Q: How does this starting design, a 70-residue minibinder, sit on its target, a bacterial ArsR family transcriptional regulator?

Target: MEQIGYIKDQPNLDAIFAALADPTRRAIISKLASGDAAVGDLAQPFAMSQPAISKHLKVLEKAGLIERRVDKQKRLSHLKAEPMQAAVNWLEQYKEFWENSFDQLDTLLNELKMEEGEKPNE

Starting binder: SIEELEYYIRMGKKYWKIDLDQIMEGMRKLINGEELTDKDDDALGEQGLHLTESLKYKPKAIEVAEELLQ

Folding the sequences together gives this model.
């Protein structure tokens, strides 16, 4: 049960899933998995302005899913797979706990309800 | 309170219909540059948001349960 503590210090799951929830950002990630790309290369396939793409990239960067670099020739976005891999690993470890512990809490709740009027000792 | 425990359990279970295997598979596909299916898109979209919400309620339920056992 010590692994329950990972919930408070879990990977940045809120940021990761918020970033992944948007289908445009998922498509951007898929494009970057094939290689680094500049904002202009990303803007054309989506028929979006460069400022609009840049806002999506900022969300991805804050989630740790991309790294942006300034090359004297190009500004490139590079996919960082590590946060997603860490999230997968964490979810794999948590999966067994997740599936079982609400059942345990229900059992405890029922026991506490049965004892509510019968609390003879502390 | 017992009412708080019941509330947090109910709220956590509201989002319990999450397919964690599908979410993890979708993320693995993104890492590897593989094409996503409609199931992957649903998992990474709505189910991923439900997962992060559900994660907030389980620790609260555990905390309340621990207080009640003192």
């Amino acid at each position: 049960m010590e692994q329950i503590g990972y919930i408070k210090d879990q990977p940045n799951l809120d940021a990761i899933f918020a970033a992944l929830a948007d289908p445009t950002r998922r498509a951007i990630i898929s494009k970057l998995a094939s290689g680094d790309a500049a904002v202009g290369d990303l803007a054309q396939p989506f028929a979006m302005s460069q400022p609009a793409i840049s806002k999506h990239l900022k969300v991805l960067e804050k989630a740790g899913l991309i790294e942006r670099r300034v090359d004297k020739q190009k500004r490139l976005s590079h996919l960082k797979a590590e946060p997603m891999q860490a999230a997968v690993n964490w979810l794999e470890q948590y999966k067994e706990f997740w599936e079982n512990s609400f059942d345990q809490l229900d059992t405890l709740l029922n026991e506490l309800k049965m004892e509510e009027g019968e609390k003879p000792n502390e | 309170s017992i009412e708080e425990l019941e509330y947090y359990i109910r709220m956590g279970k509201k989002y319990w219909k999450i397919d964690l295997d599908q979410i993890m598979e979708g993320m693995r596909k993104l890492i590897n540059g593989e094409e996503l299916t409609d199931k992957d898109d649903d998992a990474l979209g709505e189910q991923g948001l439900h997962l992060t919400e559900s994660l907030k309620y389980k620790p609260k339920a555990i905390e309340v349960a621990e207080e009640l056992l003192q």

A: All structures and binding effects here are computed, not measured. The binder's first helix lies along target Phe102, Leu105 and Leu109. Its second covers target Phe17, Met84 and Val88, and its third reaches from target Arg26 past Trp98. Salt bridges supplement these largely hydrophobic contacts.

Q: Does changing the binder's isoleucine 9 to tyrosine reduce affinity?

A: No, predicted affinity stays about level. The ring adds target Phe102 and a hydrogen bond to Asp106, but binder Lys13 loses its salt bridge to that aspartate. The start remains the running best, since only improvements carry forward.

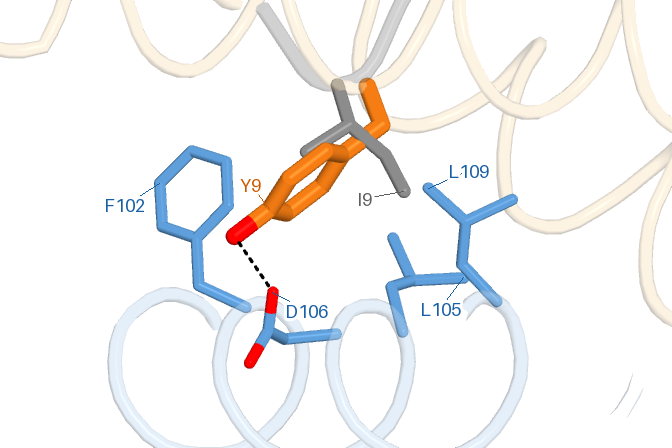
Isoleucine 9 (gray) to tyrosine (orange), with target Phe102, Leu105, Asp106 and Leu109 in blue. In every panel, a dashed line is a polar contact in that particular model; the text goes by what most predictions agree on, which may be fewer bonds.

Q: I'm considering ordering isoleucine 9 to leucine with leucine 49 to lysine. Does it bind better or worse?

A: Neither, it is predicted to be about the same. Binder Leu9 trades target Asp106 for Phe102, while binder Lys49 gives up target Ala21, suggesting that contact is dispensable.

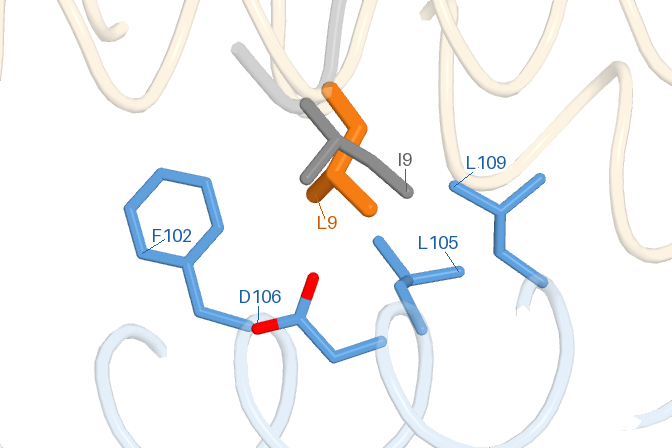
Isoleucine 9 to leucine, with target Phe102, Leu105 and Leu109.

Q: If serine 54 to glutamine and leucine 55 to valine were the only differences, would binding remain the same?

A: Yes, roughly, as modelled. Both positions leave target Trp98 for Tyr94, the glutamine by hydrogen bonding and the valine by packing, so one aromatic partner may replace another.

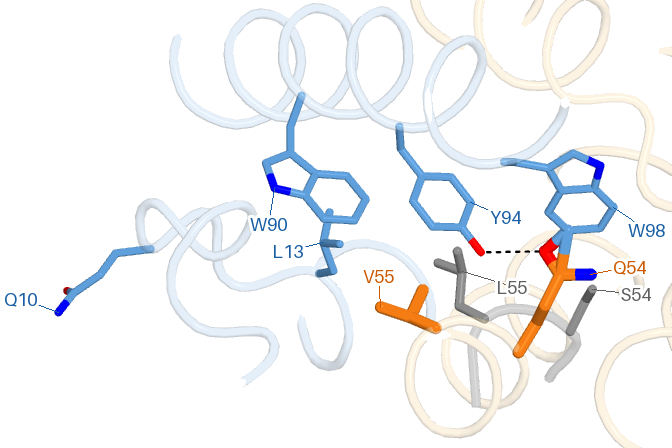
Serine 54 to glutamine and leucine 55 to valine, with target Trp90, Tyr94 and Trp98.

Q: Does aspartate 41 to asparagine weaken binding?

A: No, computed binding is similar. The salt bridge to target Arg26 becomes a hydrogen bond, so a neutral polar partner seems sufficient.

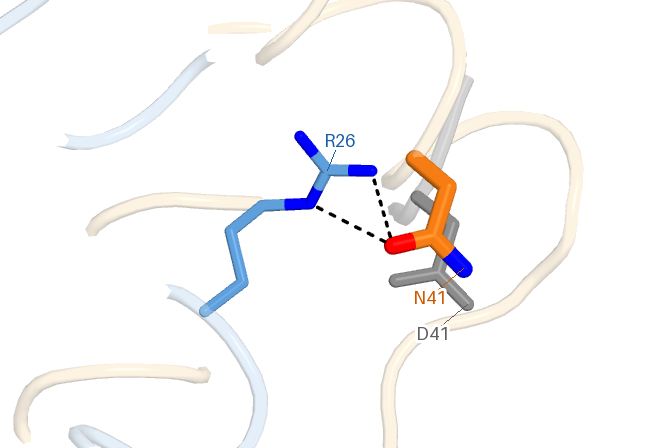
Aspartate 41 to asparagine, with target Arg26.

Q: Is arginine 28 to glutamate with alanine 61 to methionine better or worse?

A: Neither, by prediction. Binder Glu28 loses the salt bridge to target Glu92, while the longer binder Met61 reaches target Trp98, Phe102 and Leu105. The effects may cancel, but this step cannot separate them.

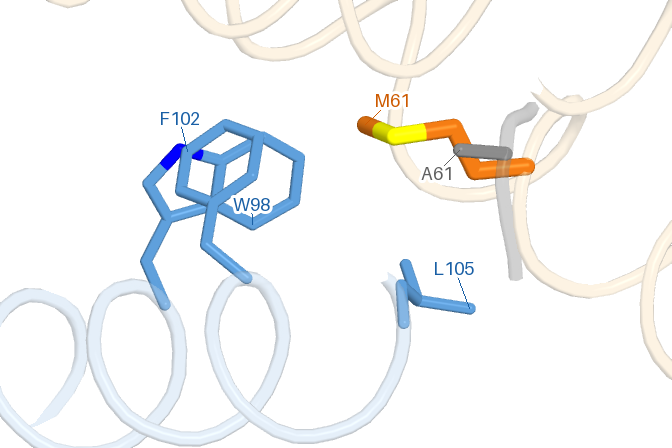
Alanine 61 to methionine, with target Trp98, Phe102 and Leu105.

Q: Would binding stay the same with isoleucine 9 to valine and isoleucine 31 to leucine?

A: Yes, little change is expected. Binder Val9 only grazes the target, while binder Leu31 keeps target Ala81, Met84 and Gln85.

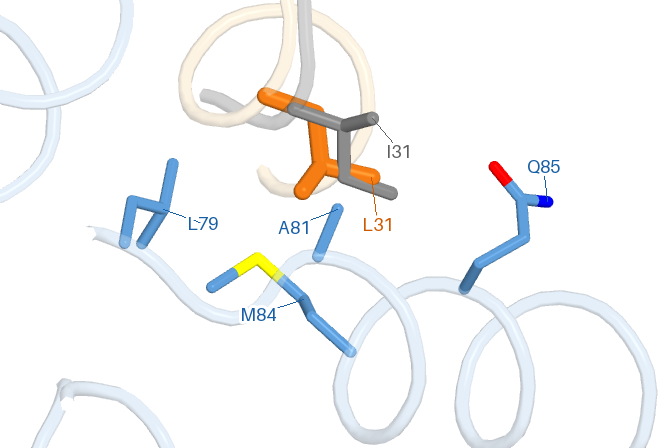
Isoleucine 31 to leucine, with target Ala81, Met84 and Gln85.

Q: Does leucine 44 to lysine reduce affinity?

A: Yes, predicted affinity falls sharply. The leucine rests against target Arg26; with lysine, the binder cannot be placed reliably. Repulsion between the positive charges is a plausible cause, though there are no dependable contacts to confirm it.

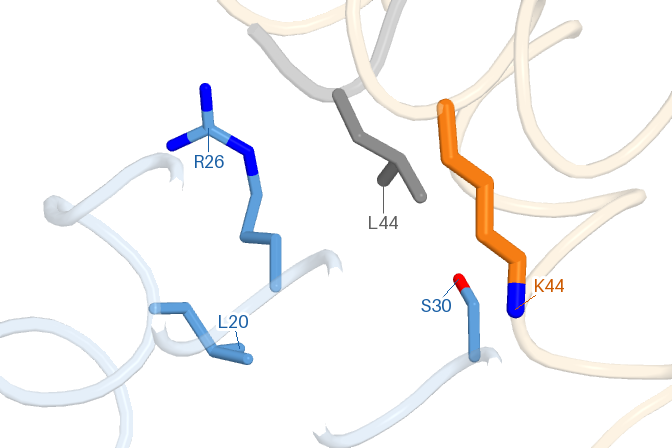
Leucine 44 to lysine, with target Leu20, Arg26 and Ser30.

Q: Would ordering isoleucine 9 to valine alone get me better or worse binding?

A: Neither, the prediction is about level. The shorter side chain keeps target Leu109 but lets go of Leu105 and Asp106, apparently at little cost.

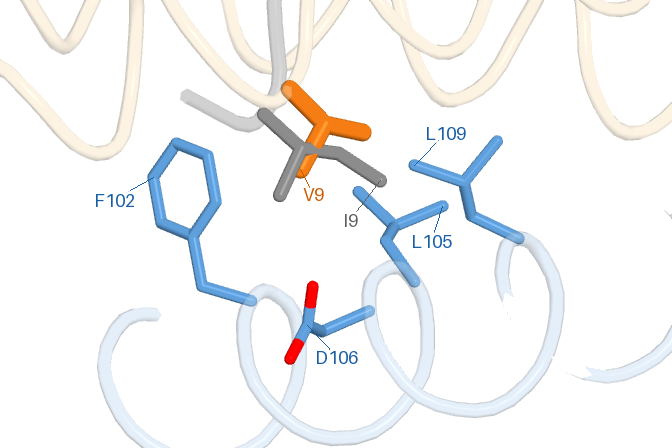
Isoleucine 9 to valine, with target Leu105, Asp106 and Leu109.

Q: If lysine 13 to arginine were the only difference, would binding hold steady?

A: Yes, in the model it does. Arginine keeps the salt bridge to target Asp106, adds one to Asp103 and hydrogen bonds to the Phe102 backbone. Packing lost elsewhere may offset these gains.

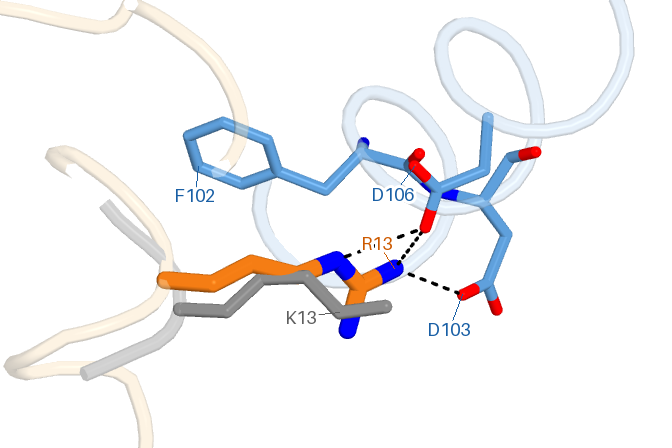
Lysine 13 to arginine, with target Phe102, Asp103 and Asp106.

Q: Does leucine 55 to methionine lower affinity?

A: No, computed affinity hardly moves. The flexible methionine keeps target Trp90 and exchanges Trp98 for Leu13 and Tyr94, staying in hydrophobic surroundings.

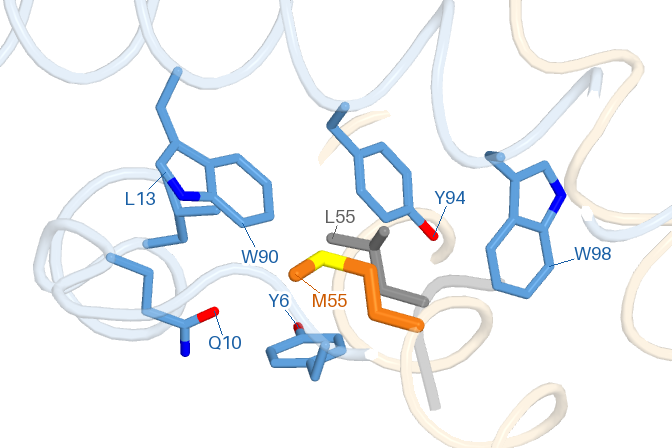
Leucine 55 to methionine, with target Leu13, Trp90, Tyr94 and Trp98.

Q: Does tryptophan 16 to phenylalanine bind better or worse than the running best?

A: About the same, as predicted. This loop residue stays on target Trp98 and swaps Glu99 for Phe102, so the smaller ring appears adequate.

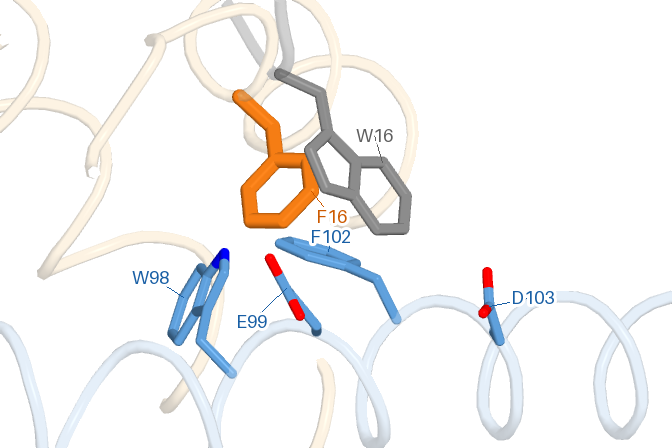
Tryptophan 16 to phenylalanine, with target Trp98, Glu99 and Phe102.

Q: Would changing the binder's leucine 20 to phenylalanine leave binding as it is?

A: Yes, modelled binding is similar. The ring keeps target Lys95 and Trp98 and adds Leu91, but binder Trp16 loses its packing, perhaps cancelling the gain.

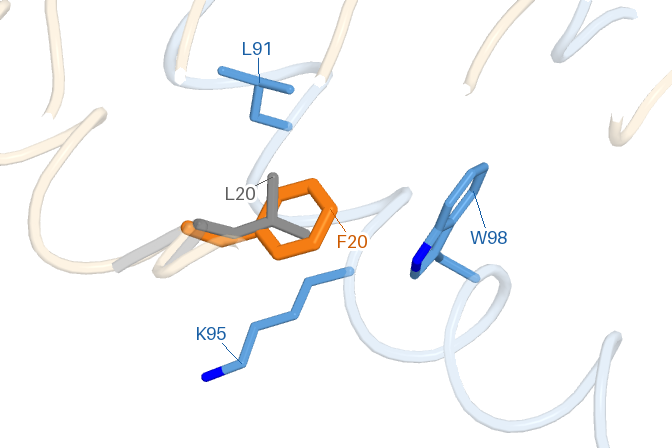
Leucine 20 to phenylalanine, with target Leu91, Lys95 and Trp98.

Q: Do leucine 55 to isoleucine and lysine 58 to glutamine together reduce affinity?

A: No, they raise predicted affinity, and both enter the running best. Binder Ile55 keeps target Trp98 but loses Trp90. Binder Gln58 retains most of the lysine's packing and its hydrogen bond to target Ser101, losing Phe97 and the bond to the Trp98 backbone. Elsewhere, binder Lys56 gains a salt bridge to target Asp14, and binder Leu20 reaches target Leu91. The benefit may lie in this resettling, and neither substitution can take sole credit.

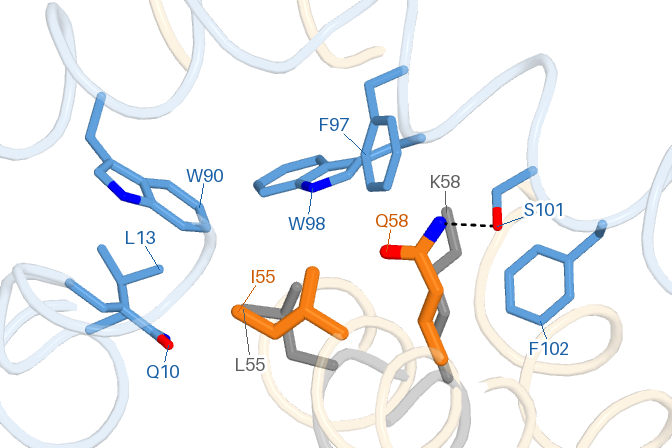
Leucine 55 to isoleucine and lysine 58 to glutamine, with target Trp90, Trp98 and Ser101.

Q: On that new running best, is threonine 52 to valine better or worse?

A: Neither, by prediction. Valine has much the same shape and keeps target Leu13, Asp14 and Phe17, so the hydroxyl seems optional.

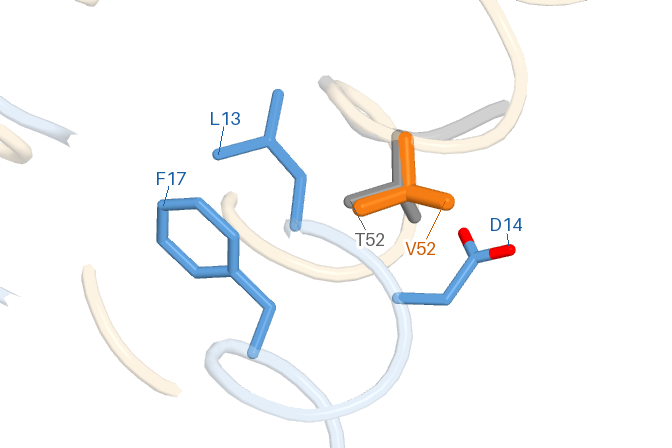
Threonine 52 to valine, with target Leu13, Asp14 and Phe17.

Q: If isoleucine 55 to proline were the only difference, would binding remain the same?

A: No, it is predicted to drop steeply. The position shifts from target Trp98 to Tyr94, and binder Leu30 and Thr52 lose hydrophobic contacts. Proline cannot donate a backbone hydrogen bond and probably distorts the third helix.

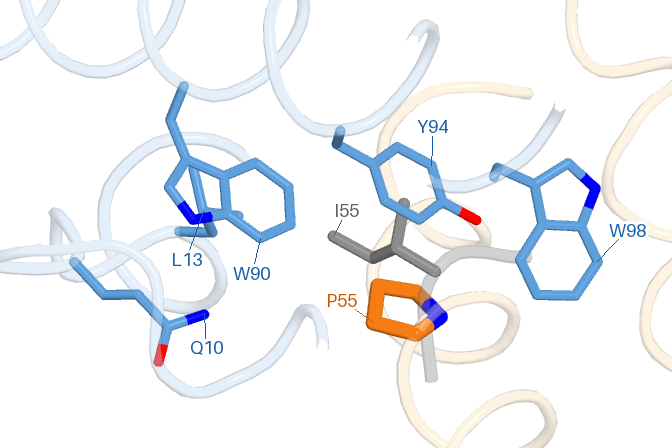
Isoleucine 55 to proline, with target Tyr94 and Trp98.

Q: Does isoleucine 23 to threonine reduce affinity?

A: Yes, computed affinity falls. Threonine still touches target Phe17, but binder Leu51 loses that ring, and the salt bridge to target Asp14 goes. A smaller, polar residue likely supports this hydrophobic cluster less well.

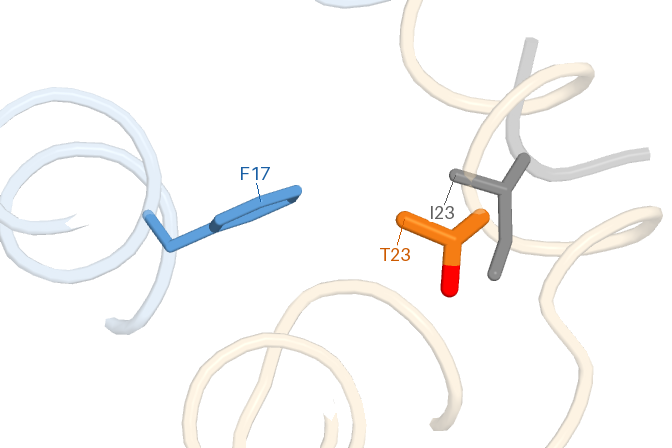
Isoleucine 23 to threonine, with target Phe17.

Q: I'm weighing an order for isoleucine 9 to arginine with threonine 52 to tyrosine. Better or worse?

A: Worse; predicted binding drops. Binder Arg9 forms a salt bridge with target Asp106 but sits near the target's positive Lys113. Binder Tyr52 adds target Trp90 and hydrogen bonds to Asp14, while binder Leu51 loses target Phe17. Repulsion or crowding could outweigh the new bonds, and either substitution may be responsible.

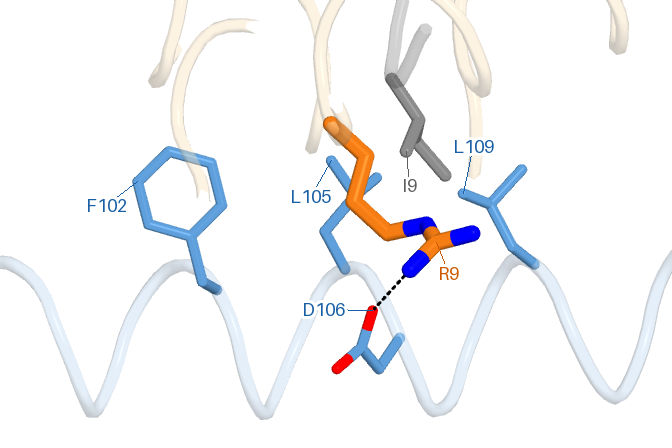
Isoleucine 9 to arginine, the old binder overlaid on the new pose, with target Phe102, Asp106 and Leu109.

Q: Would binding be unchanged by leucine 30 to valine?

A: No, it is expected to decrease. Leucine spans target Leu20, Ile29 and Met84, whereas valine keeps only Ile29 and is presumably too short to fill the pocket.

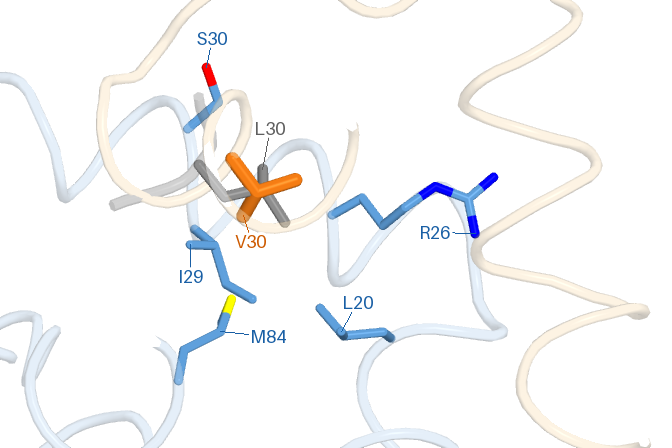
Leucine 30 to valine, with target Leu20, Ile29 and Met84.

Q: Does proline 59 to glutamate reduce affinity?

A: No, predicted affinity rises, and the substitution is kept. In the running best the proline has no stable target contact, while glutamate lies against target Trp98. Binder Trp16 also gains target Phe102, and binder Ile62 gains target Phe97. No new salt bridge appears, so relieving the helix of proline may matter more than adding charge.

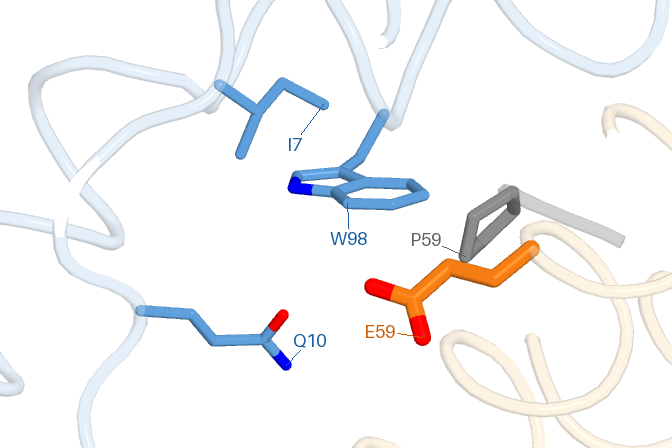
Proline 59 to glutamate, with target Ile7, Gln10 and Trp98.

Q: Which design is best overall?

A: The one combining leucine 55 to isoleucine, lysine 58 to glutamine and proline 59 to glutamate. It is predicted to bind far better than the start, with a confidently modelled interface.

Final binder: SIEELEYYIRMGKKYWKIDLDQIMEGMRKLINGEELTDKDDDALGEQGLHLTESIKYQEKAIEVAEELLQ

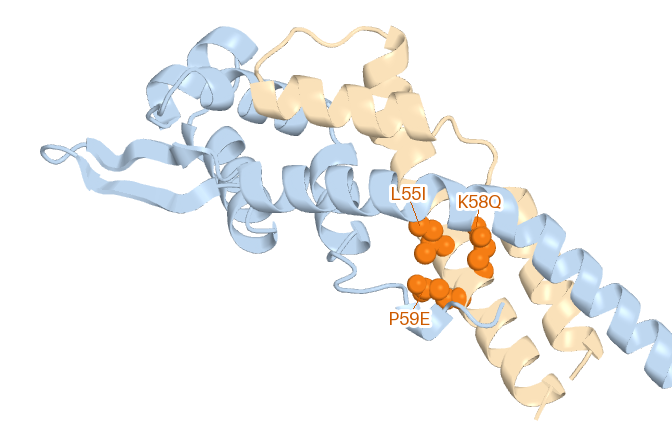
The final complex, with the target pale blue, the binder pale orange and the changed side chains as orange spheres.

Q: What does this target want from a binder?

A: The predictions favor hydrophobic side chains with enough reach: binder Ile23 on target Phe17, and binder Leu30 among target Leu20, Ile29 and Met84. Beside target Arg26, they favor leucine at binder position 44 and accept aspartate or asparagine at 41. Around target Trp98, they favor a proline-free third helix, with binder Ile55 and Gln58 as a pair, plus Glu59.

Binder positions 9, 16 and 20 tolerate other hydrophobic or aromatic residues, though extra contacts alone bring no assured gain. The predictions argue against proline at binder position 55 or 59, lysine at 44, threonine at 23, valine at 30, and arginine at 9 combined with tyrosine at 52.